The target was FagA protein from Colwellia.

Target sequence: MYDNENHLQWGLCVIFTYFEIQTTAINSVRQKVRYAEDEDNPQLLSFWLMAEQTLFTASDINVSEDARWQLYQGQFRLLLDAICDNLLSEHWRQLCLDNIYRPLTDLNRISQCEASKKRLRHLWLELNITSQYFHC

Starting nanobody (both chains numbered sequentially, without an antibody scheme): QVQLVESGGGLVQAGGSLRLSCAASGFTISNMDGYWYRQAPGKEREWVAAIFVMMNDTEYADSVKGRFTISRDNAKNTVYLQMNSLKPEDTAVYYCYVFKRRSYWGQGTQVTVSA

Predicted starting complex, target first:
Amino acid sequence: MYDNENHLQWGLCVIFTYFEIQTTAINSVRQKVRYAEDEDNPQLLSFWLMAEQTLFTASDINVSEDARWQLYQGQFRLLLDAICDNLLSEHWRQLCLDNIYRPLTDLNRISQCEASKKRLRHLWLELNITSQYFHC
Amino acid sequence: QVQLVESGGGLVQAGGSLRLSCAASGFTISNMDGYWYRQAPGKEREWVAAIFVMMNDTEYADSVKGRFTISRDNAKNTVYLQMNSLKPEDTAVYYCYVFKRRSYWGQGTQVTVSA
Repeated sequence: MYDNENHLQWGLCVIFTYFEIQTTAINSVRQKVRYAEDEDNPQLLSFWLMAEQTLFTASDINVSEDARWQLYQGQFRLLLDAICDNLLSEHWRQLCLDNIYRPLTDLNRISQCEASKKRLRHLWLELNITSQYFHC
Repeated sequence: QVQLVESGGGLVQAGGSLRLSCAASGFTISNMDGYWYRQAPGKEREWVAAIFVMMNDTEYADSVKGRFTISRDNAKNTVYLQMNSLKPEDTAVYYCYVFKRRSYWGQGTQVTVSA
């Protein structure tokens, strides 16, 4: 089926604008998670992870194994950075620790070769180093 | 009482073998990752080996790879470190560490390898 050039350009423009709006919103949520800016909201972490998946599913890159790896690794990194931030409350850091196993589970599901398994083992080791500074 | 207790250390000649045990009581380790660390006198504690429950996999420090094996027995609630081809530079206090949401350290067991 053939679409003329005006329909294709118009569709791409709408899609691009939608992604820009979604990217701005997700950055705000990431900031709230990273810096505990809404720590009285127990659903914030679940909302964030759902929003990350929704944005990824709507993108053209959602079928790439590397893009899926980068998505989950980014979630892991954000949570680990919050866990390590001694300026944040122990309560919030513990909630981040409880949720860091979600991106690790997703990484385990998609890590099928030795190279990706080695990358994942190193992420687990990084978490272990961080956990030694939790004494509760 | 919650505790993690290492055993199996001792004096051994270079080239020998030891098996360290790390038994948990008061909690279950079957869903927790297991780790061995060691600290030689005057040195910082260093990681030796890990066993990852979710990955069903292991990893080792380069200095012990091929000589040491970490394993677990969930029925005995115990993590092990089999140490073969021991060298004097393996002399250290060995610590067991387990982690998921909570972390537990053992008190350590001395391993001394004589030339």

All structures were computational models, and every effect was judged by comparing predicted interfaces, not by measurement.

The first variant carried F99K in CDR3, where the nanobody's Phe99 had rested against target Leu97, Leu127 and Ser131. It ranked far lower than the starting design, which remained the incumbent. No reliable binding mode emerged, probably because a charged amine is a poor substitute for a ring on a largely nonpolar patch.

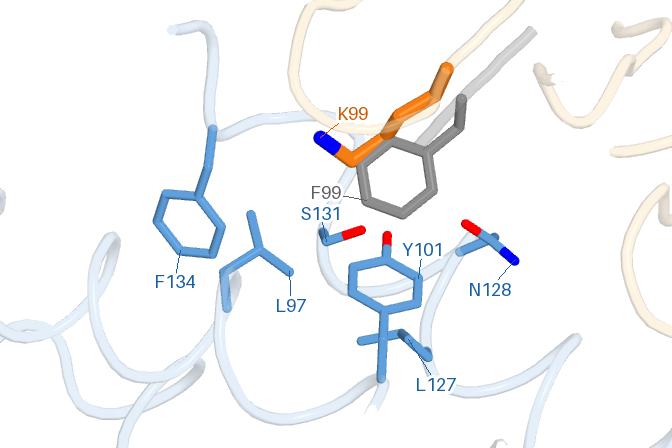
F99K near target Leu97, Leu127 and Ser131, with the old side chain in gray, the new one in orange and target residues in blue. Each close-up shows one of several predicted models, with close polar atoms joined by dashes; the text counts only contacts that most of the models share.

A50L and D57H were introduced together in CDR2. Ala50 had grazed target Leu125, and Asp57 had formed a salt bridge with target Arg121. The pair was predicted to weaken binding greatly and was dropped. The model could not place this variant with confidence. Crowding by leucine or a poorly suited histidine might have been responsible, but the effects could not be separated.

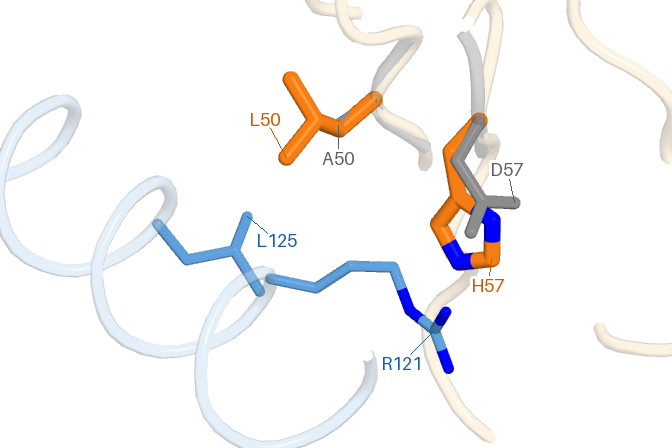
A50L and D57H, overlaid on the incumbent's pose, with target Arg121 and Leu125.

Another variant combined F99Y and S103D in CDR3. Phe99 had occupied the target's Leu97/Leu127 patch, while Ser103 had only brushed target Ser131. This variant came out far behind in the prediction and was discarded. Its placement was uncertain. Burying either a hydroxyl or a carboxylate could have been costly, and neither mutation could be blamed individually.

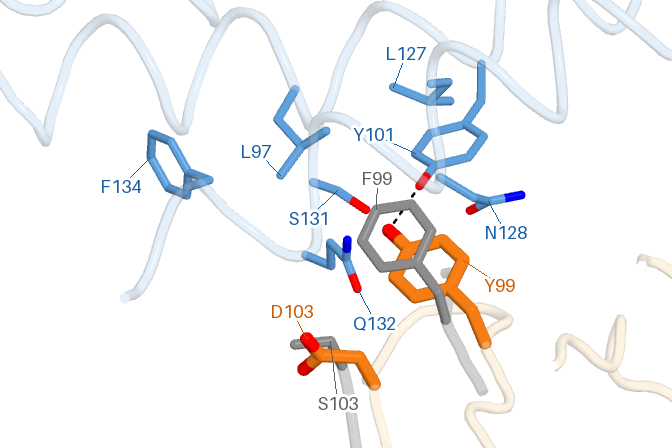
F99Y and S103D near target Leu97, Leu127 and Ser131.

R102N replaced a CDR3 arginine in marginal contact with target Cys136. The variant outperformed the starting design in silico and became the incumbent. Asn102 made no persistent contact with the target, so the contacts did not explain the gain.

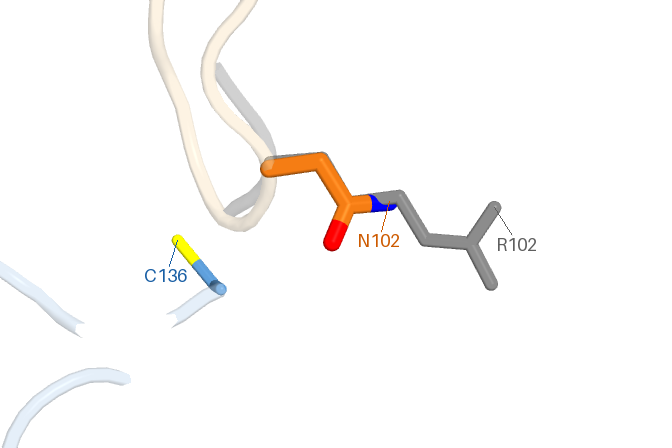
R102N and target Cys136.

M55I in CDR2 was paired with K100R in CDR3. Met55 had lain against target Lys117, Leu120, Arg121 and Trp124; Lys100 had packed on target Tyr101 and hydrogen-bonded to it through the backbone. Together the mutations were predicted to strengthen binding, and both were kept. Ile55 contacted target Asn108, Leu120 and Trp124, while Arg100 preserved the lysine's interactions. The nanobody's Met54 also traded target Asn108 for Tyr101. A stiffer, branched hydrophobe may have fitted better beside Leu120 and Trp124, although this comparison isolated neither mutation.

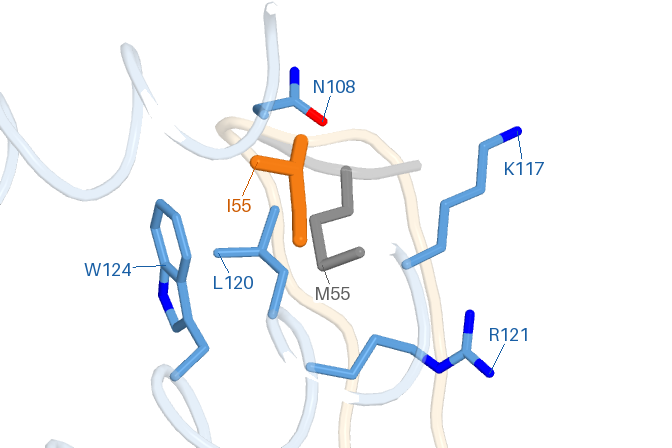
M55I with target Asn108, Lys117, Leu120, Arg121 and Trp124.

R101K altered the CDR3 arginine that packed against target Gln94 and Asp98 and formed a salt bridge with the latter. It ranked lower, and Arg101 was retained. Lysine kept the bridge but lost Gln94. Elsewhere, the hydrogen bond to target Asn128 passed from the nanobody's Tyr37 to Tyr35, and its Tyr97 lost contact with Asn128. Positive charge alone apparently did not reproduce the arginine's fit.

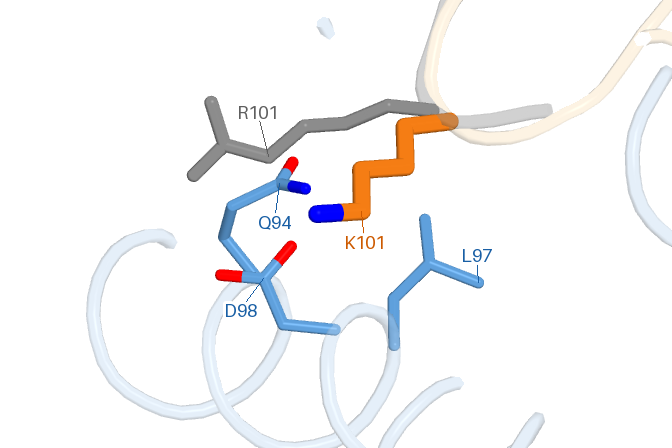
R101K with target Gln94, Leu97 and Asp98.

F99W enlarged the CDR3 ring, which in the incumbent touched target Leu97, Leu127, Ser131 and Phe134. The variant underperformed by a wide margin in silico and was set aside. Trp99 kept the other contacts but lost Phe134, and the nanobody's Tyr97 no longer packed on target Asn128. Taken with the lysine and tyrosine variants, this suggested a nonpolar site closely matched to phenylalanine.

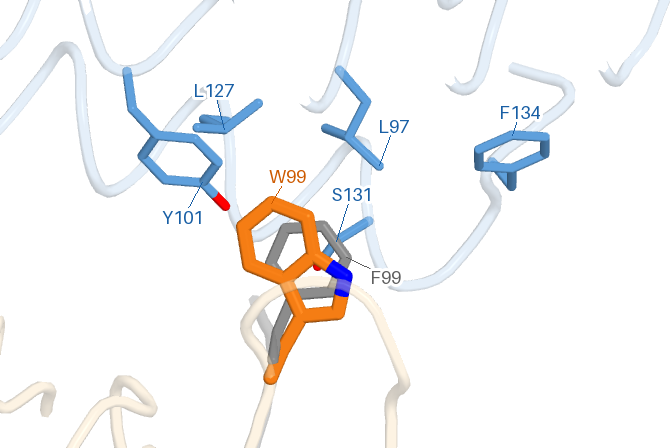
F99W with target Leu97, Leu127, Ser131 and Phe134.

I55R changed the CDR2 residue seated against target Asn108, Leu120 and Trp124. Predicted binding weakened sharply, so Ile55 stayed. No dependable pose was obtained. Arginine would have brought a long, charged side chain into a hydrophobic spot flanked by the target's Lys117 and Arg121, plausibly adding repulsion to the cost of shedding water.

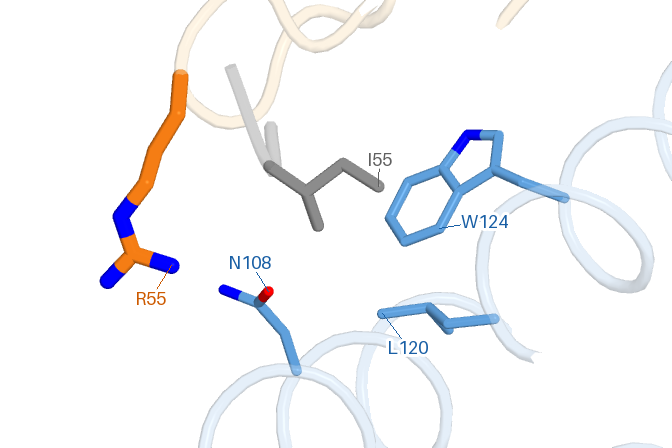
I55R, overlaid on the incumbent's pose, with target Asn108, Leu120 and Trp124.

E59L replaced a CDR2 glutamate that packed on target Arg121 and formed a salt bridge with it. The variant came out behind in the prediction and was not adopted. Leu59 touched target Arg121, His122 and Leu125, but the broader packing apparently failed to repay the lost charge pairing.

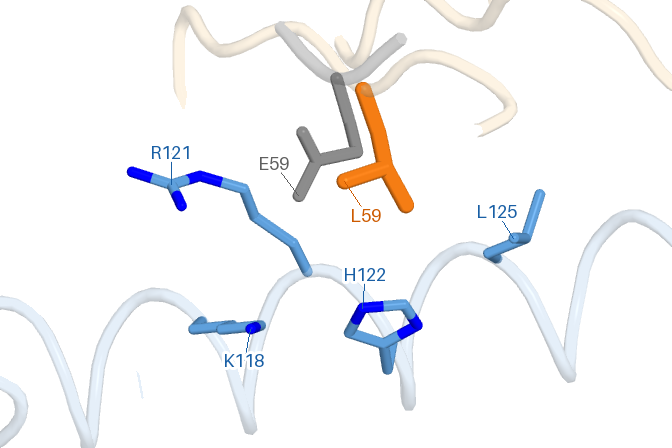
E59L with target Arg121, His122 and Leu125.

In CDR1, Y35L substituted a tyrosine lying against target Leu125 and Asn128. It ranked higher and became the incumbent. Leu35 touched only Asn128, but the nanobody's Asp33 now packed on and hydrogen-bonded to that residue, and framework Trp47 reached target Ile129. Meanwhile, the nanobody's Tyr37 and Tyr97 lost their interactions with Asn128. The smaller side chain may have let its neighbours settle more favorably against the target helix.

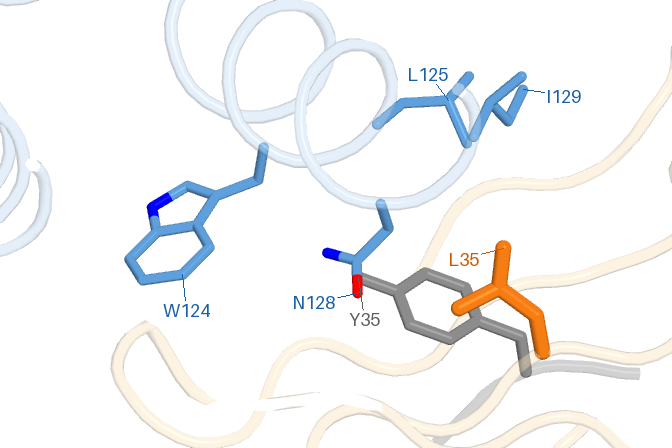
Y35L with target Trp124, Leu125, Asn128 and Ile129.

R101L exchanged the CDR3 arginine, still touching target Gln94 and paired with Asp98, for a hydrophobe. The ranking was essentially unchanged, and the incumbent stood. Leu101 packed on target Leu97, and the nanobody's Phe99 gained contact with target Asn128. Nonpolar packing may have offset the missing salt bridge. Since lysine had kept that bridge yet ranked lower in an earlier background, charge seemed not to be decisive here.

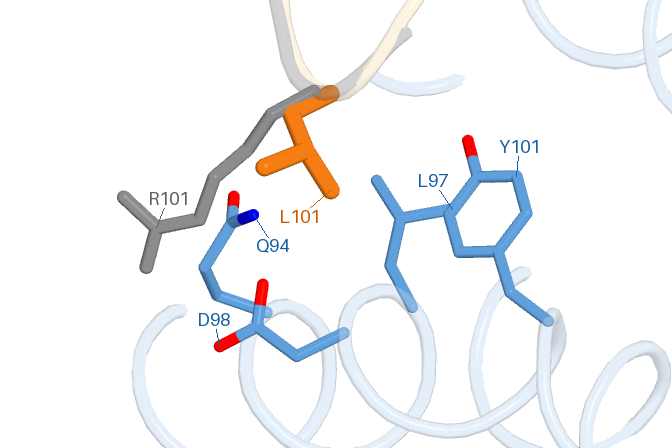
R101L with target Gln94, Leu97 and Asp98.

F52P concerned the CDR2 ring spanning target Arg121, Trp124 and Leu125. It was predicted to weaken binding substantially and was not carried forward. Pro52 reached only Trp124, and the nanobody's Ile55 lost target Asn108. New contacts from Asp33 to target Trp124 and from Met54 to target Leu104 did not compensate. Proline probably left a packing gap and may also have distorted the loop.

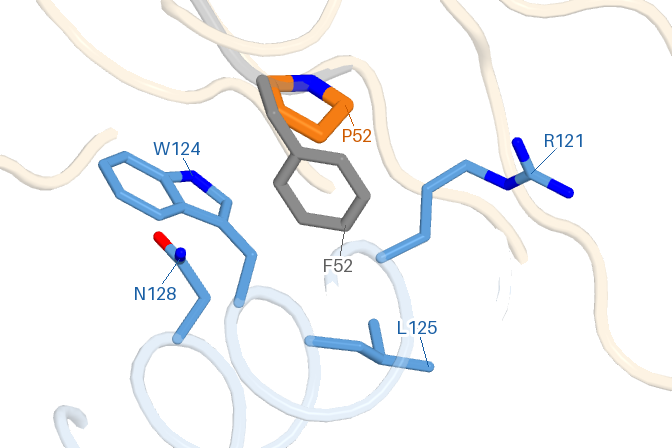
F52P with target Arg121, Trp124 and Leu125.

D57Q neutralized the CDR2 aspartate that lay against target Arg121 and formed a salt bridge with it. The variant came out level with the incumbent, which was kept. Gln57 still packed on Arg121 and hydrogen-bonded to it, apparently an adequate replacement.

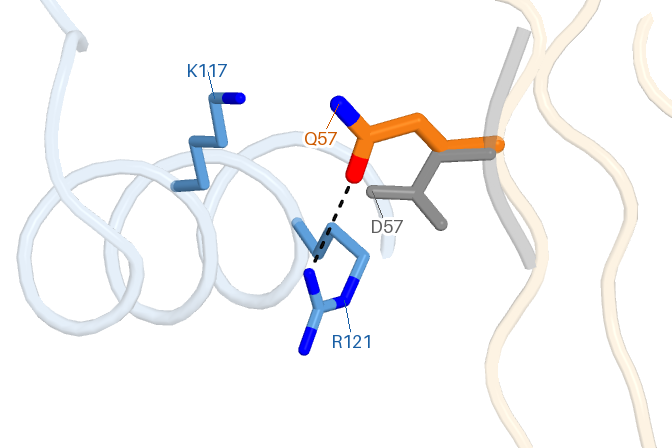
D57Q with target Lys117 and Arg121.

D57S put a small hydroxyl side chain in place of the same Arg121-bound aspartate. It too performed about equally in silico, and Asp57 remained. Ser57 merely packed on target Arg121. The bridge thus seemed dispensable, perhaps because the nanobody's Glu59 already paired with that arginine, and its loss alone was unlikely to explain the A50L/D57H result.

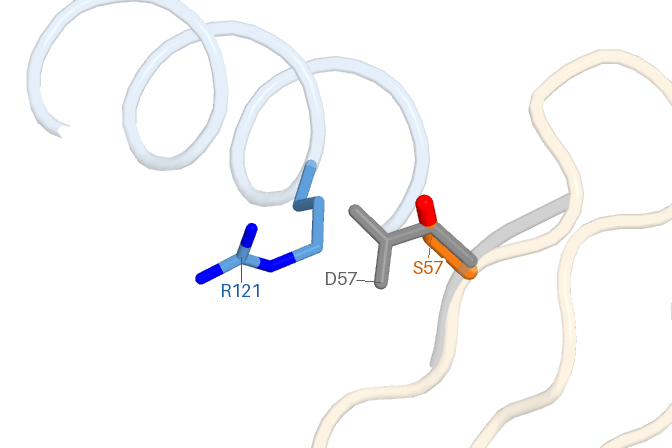
D57S and target Arg121.

R100K restored the original CDR3 lysine where Arg100 had packed on target Tyr101 and made a backbone hydrogen bond to it. Predicted binding was little changed, and Arg100 was retained. Lysine made the same contacts, as expected of a backbone interaction supported by a long side chain. This pointed to M55I as the likelier source of the earlier joint gain.

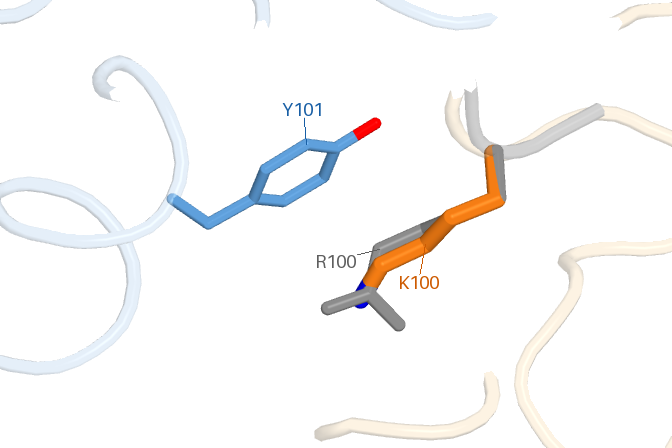
R100K and target Tyr101.

The best design carried Y35L, M55I, K100R and R102N. It ranked far higher than the starting nanobody, with a confidently predicted interface.

Final sequence: QVQLVESGGGLVQAGGSLRLSCAASGFTISNMDGLWYRQAPGKEREWVAAIFVMINDTEYADSVKGRFTISRDNAKNTVYLQMNSLKPEDTAVYYCYVFRRNSYWGQGTQVTVSA

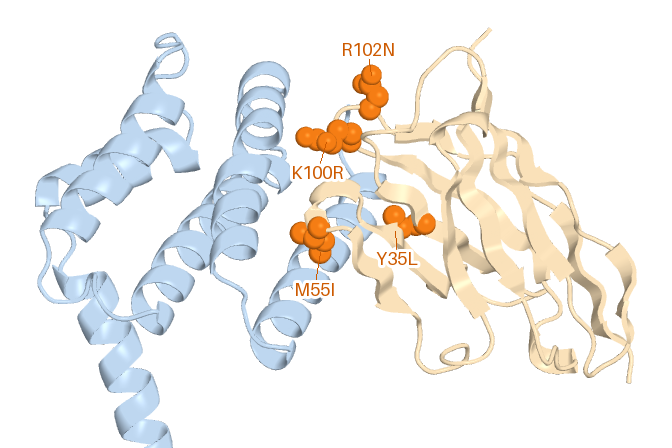
The final complex, with the target in pale blue, the nanobody in pale orange and side chains differing from the start as orange spheres.

Overall, the predictions favored well-fitted hydrophobic side chains on the target's helical surface: nanobody Phe99 against Leu97, Leu127 and Phe134; Phe52 across Arg121, Trp124 and Leu125; and Ile55 beside Leu120 and Trp124. They preferred leucine to tyrosine at position 35, facing target Asn128, and glutamate to leucine at 59, facing target Arg121. Asparagine was favored over arginine at the peripheral position 102. Other nanobody positions were more permissive, accepting aspartate, glutamine or serine at 57, arginine or lysine at 100, and arginine or leucine, though not lysine, at 101. The predictions argued most strongly against positive charge at 55 or 99, a larger ring at 99, proline at 52, and the combinations A50L/D57H and F99Y/S103D.